Nanobody variants against a PilT protein domain-containing protein

The target is a PilT protein domain-containing protein from candidate division WS6 bacterium 34_10.

Target sequence, possibly a single domain of the protein: MNTVYLDTNIFMNILTDRNLKSISIDEIKPFLETSSVYMSTLSVHIAYYVLKIKPNSDIDRKVRDFLSLINLVDLDASIINKALKSYITDFEDTLQYYSAISEQCEYILTRDIKDFEKLKRNIPSEIEIAMDLKTIN

Starting nanobody, numbered sequentially along the chain: DVQLQASGGGSVQAGGSLRLSCVASQNISVFNNMGWYRQVPGSQRERVALIKGDNSKEAGSVEGRFTISRDNAKNSIYLQMNNLKPEDSAVYYCRANLGTAYWGQGTQVTVSS

This is the structural model for those sequences.
Amino acid sequence: MNTVYLDTNIFMNILTDRNLKSISIDEIKPFLETSSVYMSTLSVHIAYYVLKIKPNSDIDRKVRDFLSLINLVDLDASIINKALKSYITDFEDTLQYYSAISEQCEYILTRDIKDFEKLKRNIPSEIEIAMDLKTIN
Amino acid sequence: DVQLQASGGGSVQAGGSLRLSCVASQNISVFNNMGWYRQVPGSQRERVALIKGDNSKEAGSVEGRFTISRDNAKNSIYLQMNNLKPEDSAVYYCRANLGTAYWGQGTQVTVSS
């Protein structure tokens, strides 16, 4: 059983089906059932705000179904304070990186390999940055 | 609101064994995963073991010595701790995830050389 932090961008692409080169719901759903997958509560806020999700819409149901399969990481003051003290420009990715550390995740799943590898150089950890599910399987 | 009650800690000599228990206030089959963590004063909590369905994983520092298990009928998870070492001394917490994390109050484990 692997422990994996899911980048907000992967989540958003799953919800919208707009990026054919990103991981689809059909690809990730079996993985979610056999792995411990984590995502920030920030990602849920971003999804509802950006996509203007209304109660009982098709996408609202899709989000609720997806959340039943993952573990949310609370975006708390400790994570925010660590990100602020880092002075790293990409604040959102820094919050996600510290969230993955707080849950001791083995992997961060993202399409933004360069951005997270840069974070890893500045904030060392044992976390591996993965672009696809087969790297984790 | 989910409540978790951890128990089974105590004092033991190195090489000894303990079994920790964690009872949940509701059916544990609804949780995404459950686990055991430990904390020494001044340090962050360290994940010791996770269980999700029939799958489990123990941390490398305790692999082969500790085993997580669950009993759905008793709404409980357990941590069997064998060949205990002084460095295993800590407060042990159980955790349950149902979208968000719920923590037990902790149980002290003290291993003397």

All structures and changes in binding described here come from a computational model's assessment of predicted interfaces, not from measurement.

The first variant makes four swaps in the nanobody: N to F at position 33 in CDR1, G to N at position 53 in CDR2, and N to D at position 97 and G to P at position 99 in CDR3. It ranks far lower than the starting design, which stays the current lead. Originally, N33 hydrogen-bonds to target S36 and Y38, N97 rests against target N71, G99 shares a backbone hydrogen bond with target L72, and G53 has no consistent partner. The variant cannot be placed reliably on the target, and no single swap can be blamed.

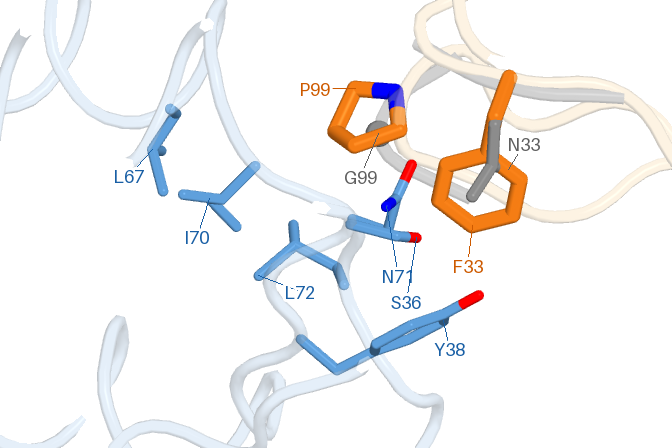
N to F at position 33 and G to P at position 99, laid onto the earlier pose, with old side chains gray, new ones orange and target S36, Y38, L67 and L72 among those in blue. Here and below, any dashes link polar atoms that lie close in one sampled model; only those that persist from model to model count as bonds in the text.

Swapping N to Y at position 55, in CDR2, puts the design far behind in the prediction. N55 lies against target M1, whereas the tyrosine version has no dependable binding pose. The larger ring may be hard to accommodate in this version of the loop, but the contacts do not establish a cause.

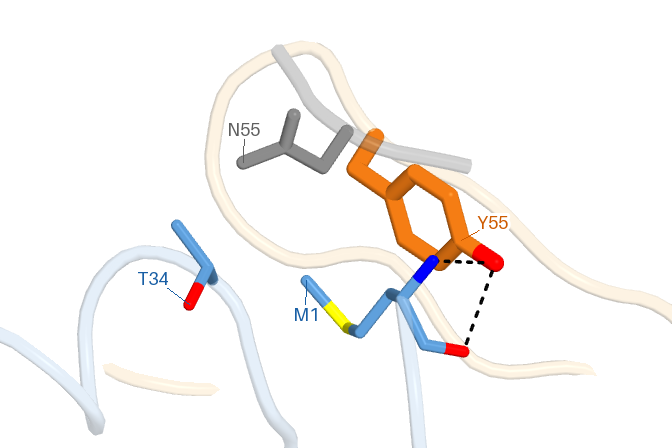
N to Y at position 55, beside target M1 and T34.

With L to H at position 50, also in CDR2, the design ranks lower. L50 presses against target M1, a natural pairing of two nonpolar residues. With histidine, the model is unsure where the nanobody sits. A polar ring is plausibly a poorer neighbor for methionine than leucine is.

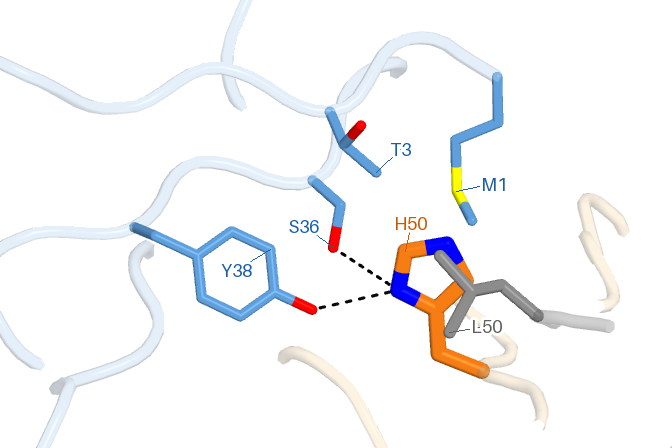
L to H at position 50, with target M1, T3, S36 and Y38.

Changing N to T at position 33, in CDR1, comes out ahead in the prediction, and this variant becomes the current lead. Asparagine hydrogen-bonds to target S36 and Y38. Threonine keeps the S36 bond and trades Y38 for target N71, while binder K52 stops leaning on target M1. The short hydroxyl side chain may be a better fit for the polar residues on these target strands.

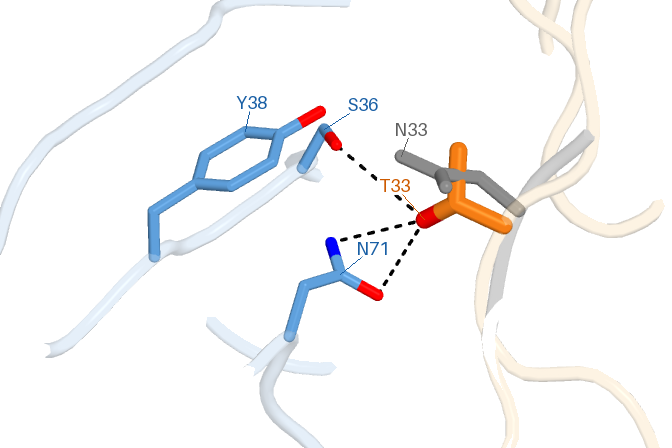
N to T at position 33, among target S36, Y38 and N71.

A swap of S to G at position 56, in CDR2, ranks lower than the current lead with its T33. Serine only grazes target M1 and glycine has no regular contact, so most changes occur elsewhere. Binder R45 loses a backbone hydrogen bond to target Q104, and binder R47 loses contact with target T3. Binder K52 gains packing against target M1 and S35 but gives up its bond to the S35 backbone. Glycine's flexibility may let the loop shift and disturb the wider interface.

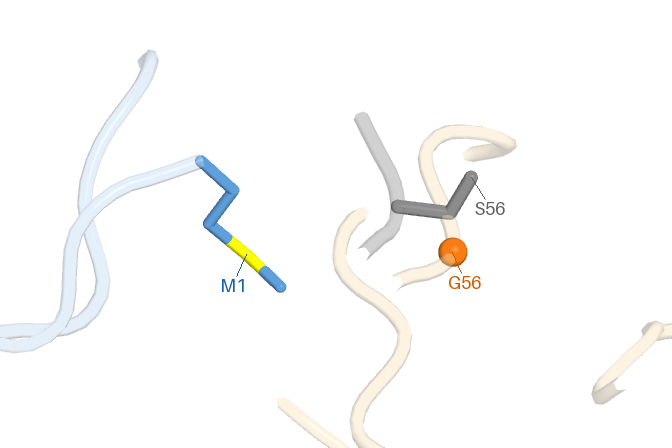
S to G at position 56, near target M1.

The variant with N to D at position 32, in CDR1, comes out behind. N32 sits against target L69 and hydrogen-bonds to the backbone of target I70, whereas aspartate bonds to target N71. Binder T33 loses its own bond to N71 and binder N55 leaves target M1, though binder K52 gains contact with target S35. Asparagine can donate a hydrogen bond to a backbone carbonyl and charged aspartate cannot, which may explain the rearrangement.

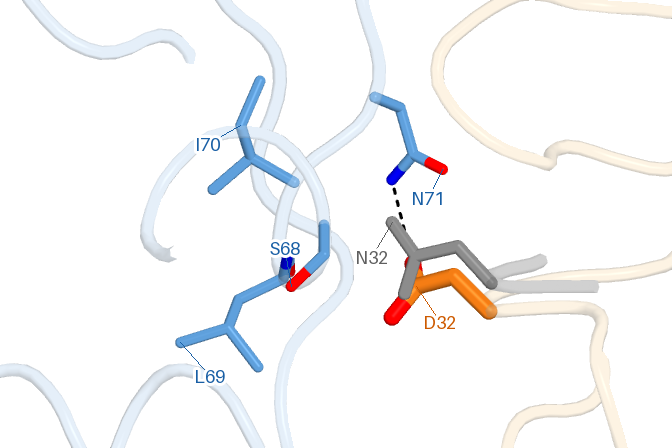
N to D at position 32, alongside target S68, L69, I70 and N71.

Swapping K to S at position 52, in CDR2, ranks far lower. The lysine lies along target E33 and hydrogen-bonds to the backbones of target L32 and S35. With serine, no convincing pose emerges. Lysine's long chain and charged tip suit the carbonyls exposed at the end of a helix, and serine is probably too short to reach them.

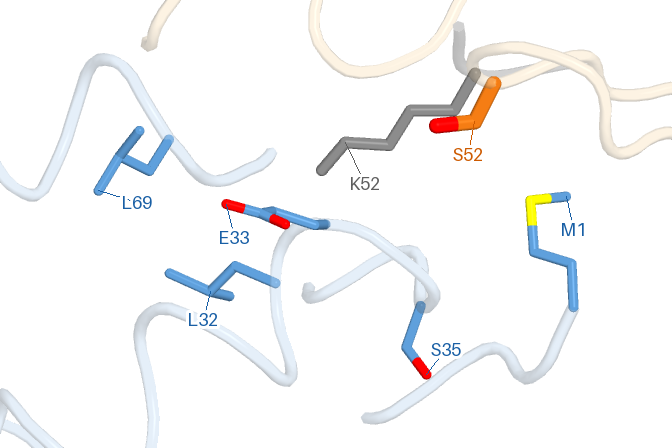
K to S at position 52, with target M1, L32, E33, S35 and L69.

With G to M at position 99, in CDR3, the design ranks higher and becomes the current lead, now carrying T33 and M99. Glycine offers only a backbone hydrogen bond with target L72. Methionine keeps that bond and adds side-chain packing against target L67 and L72, while binder K52 picks up contacts with target M1 and S35. Covering the two nonpolar leucines is the likely source of the gain.

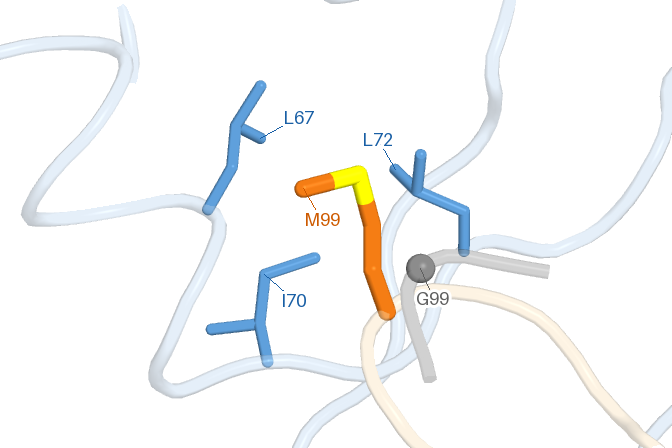
G to M at position 99, next to target L67, I70 and L72.

A swap of N to H at position 97, in CDR3, comes out about level, and the current lead keeps N97. Both residues rest against target N71, and the other contacts hold steady. The position seems to accept either a polar amide or a polar ring.

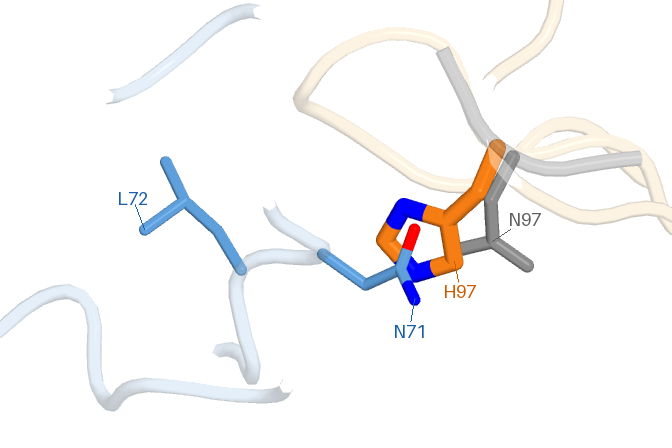
N to H at position 97, beside target N71 and L72.

Changing G to N at position 53, in CDR2, this time alone, leaves the design far behind in the prediction. G53 has no lasting contact with the target, yet the asparagine version cannot be placed with confidence. Lost contacts at this position therefore do not explain the result. In this sequence, the loop may depend on glycine's small size or backbone freedom.

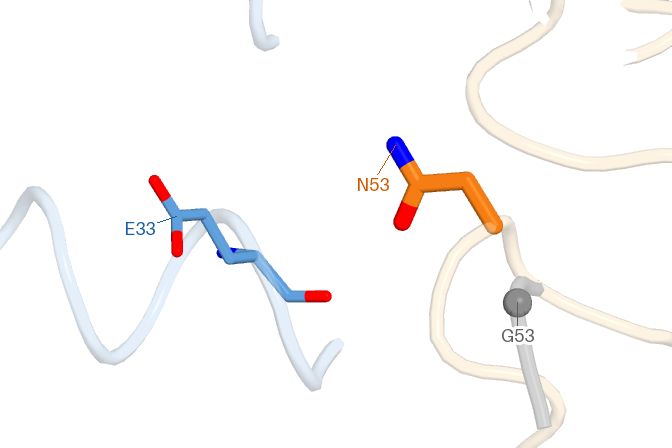
G to N at position 53, laid onto the earlier pose near target E33.

The variant with R to S at position 95, in CDR3, ranks lower. R95 forms a salt bridge with target E103, while serine finds no steady partner. Binder K52 also loses its packing against target M1 and S35. A short, neutral side chain can neither reach the glutamate nor balance its charge, which probably accounts for the drop.

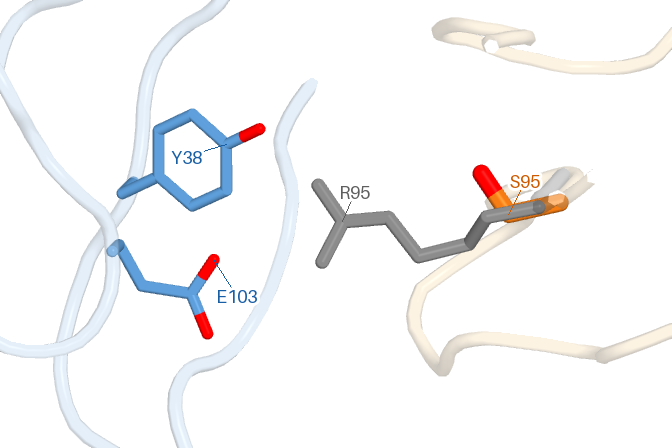
R to S at position 95, with target Y38 and E103.

Four swaps come together in the next variant: V to S at position 30 and T to N at position 33 in CDR1, N to K at position 55 in CDR2, and M to G at position 99 in CDR3. It comes out behind the current lead. Position 30 has no regular target contact either way, and K55 touches target M1 as N55 does. N33 returns to bonding target S36 and Y38 instead of S36 and N71, and G99 keeps its backbone bond but no longer covers target L67 and L72. Undoing two earlier gains is the likeliest cause, although the swaps are not separated here.

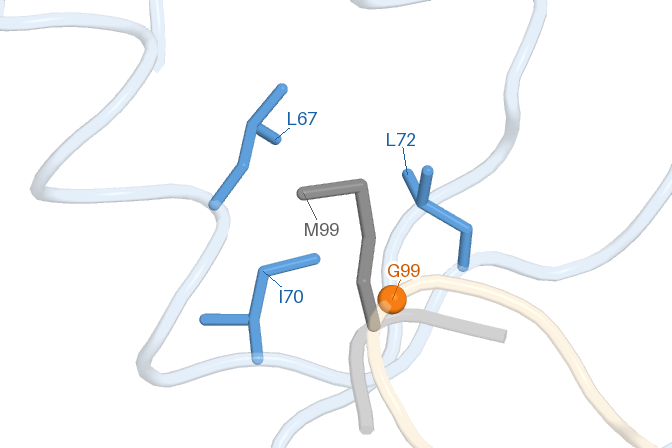
M to G at position 99, next to target L67, I70 and L72.

Another variant combines G to N at position 53 and S to T at position 56 in CDR2 with N to H at position 97 and M to P at position 99 in CDR3. It comes out ahead, and all four swaps join T33 in the current lead. N53 adds a hydrogen bond to the backbone of target E33, T56 brushes target M1, and H97 stays against target N71. P99 preserves methionine's packing with target L67 and L72 and the backbone bond to L72. Elsewhere, binder T33 adds a backbone hydrogen bond to target N71 and binder T100 settles against target L72. Binder K52 gains a bond to the backbone of target L69 while losing its packing with target M1 and S35.

Proline may stiffen CDR3 in a useful shape, but no one swap can take the credit. N53 alone ranks far lower, and both N53 and P99 appear in the first variant, so the surrounding sequence seems to matter greatly.

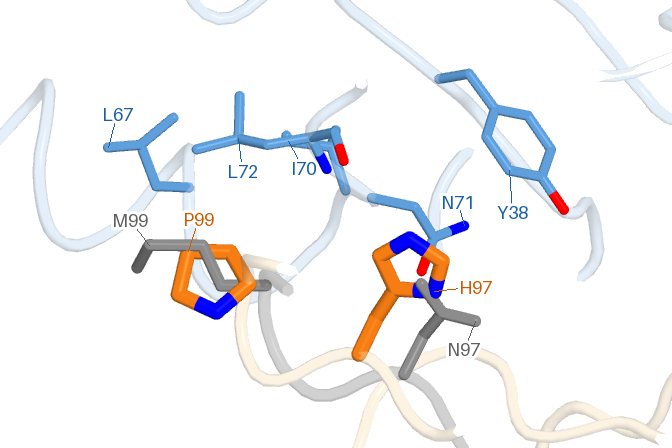
M to P at position 99 and N to H at position 97, with target Y38, L67, N71 and L72.

Swapping N to Y at position 55 on this background ranks about the same, so the current lead keeps N55. Either residue lies against target M1 and T34, and the variant adds a hydrogen bond from binder N32 to the backbone of target S68. The same swap falls far behind on the starting design, which suggests that the intervening changes make the ring tolerable without making it useful.

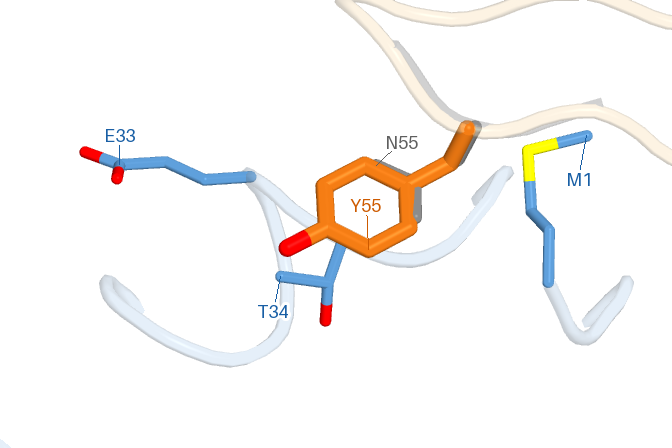
N to Y at position 55, beside target M1, E33 and T34.

With N to F at position 32, in CDR1, the design comes out far behind. N32 fits against target L69 and I70 and hydrogen-bonds to the I70 backbone, while phenylalanine touches only target S68. New packing from binder F31 to target E33 and L69, and from binder K52 to target S35, does not compensate. Like aspartate, phenylalanine has no side-chain donor, so both results point to the I70 bond, and the ring's bulk may add to the cost.

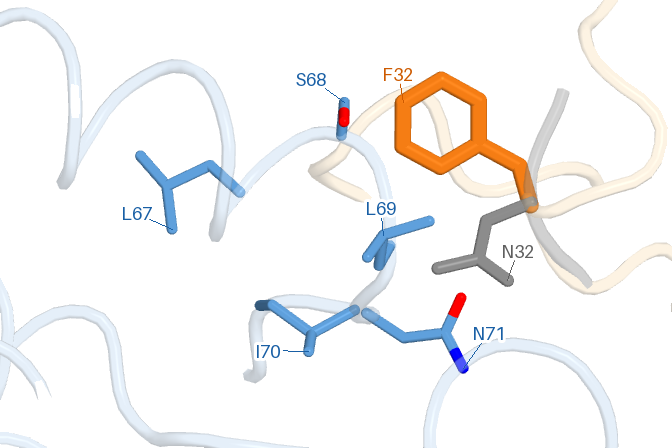
N to F at position 32, alongside target residues L67 through N71.

A further variant makes K to R at position 52 and N to L at position 55 in CDR2, with P to L at position 99 and T to R at position 100 in CDR3. It ranks far lower. R52 keeps the bonds to the backbones of target L32 and S35, but loses the one to L69 and leans on target M1 instead of E33. L55 and L99 retain their predecessors' contacts, while R100 only skims target L72 and D74 in place of threonine's packing on L72. Binder N32 gains a bond to the backbone of target S68 but loses packing with target I70, as binder K57 does with target E106. Several small losses may add up, though none of the swaps is isolated.

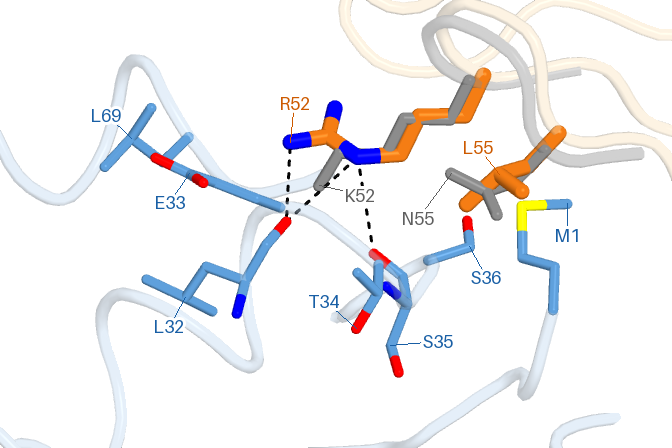
K to R at position 52 and N to L at position 55, with target M1, L32, E33, T34, S35 and L69.

The best design overall carries T33, N53, T56, H97 and P99. It ranks far higher than the starting nanobody, and its interface is predicted with confidence.

Final sequence: DVQLQASGGGSVQAGGSLRLSCVASQNISVFNTMGWYRQVPGSQRERVALIKNDNTKEAGSVEGRFTISRDNAKNSIYLQMNNLKPEDSAVYYCRAHLPTAYWGQGTQVTVSS

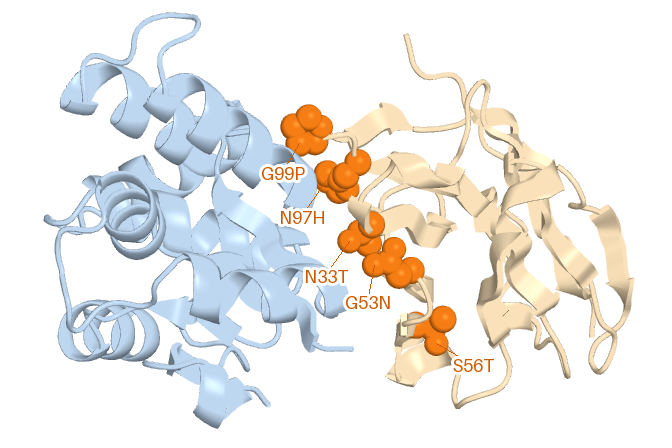
The whole final complex, with the target pale blue, the binder pale orange and side chains that differ from the start as orange spheres.

The predictions favor a binder that hydrogen-bonds to this target's exposed backbone. Binder N32 bonds to target I70, binder K52 reaches target L32, S35 and L69, and the backbone at binder position 99 pairs with target L72. At binder position 33, threonine is preferred over asparagine for the polar surface at target S36 and N71. Nonpolar side chains are favored at binder position 50, where leucine meets target M1, and at position 99, where methionine, or proline with its accompanying swaps, covers target L67 and L72. Long, basic binder side chains serve the target's acidic stretch: R95 pairs with E103, K57 pairs with E106, and framework R47 bonds to the backbones of E103 and Q104, although only R95 is tested by a swap.

The predictions disfavor aspartate or phenylalanine at binder position 32, serine at 52 or 95, histidine at 50 and glycine at 56. Position 97 accepts asparagine or histidine. Positions 53 and 55 depend on context: N53 comes out ahead only in combination, and Y55 ranges from far behind to level, so swaps there are best judged together with the rest of the sequence.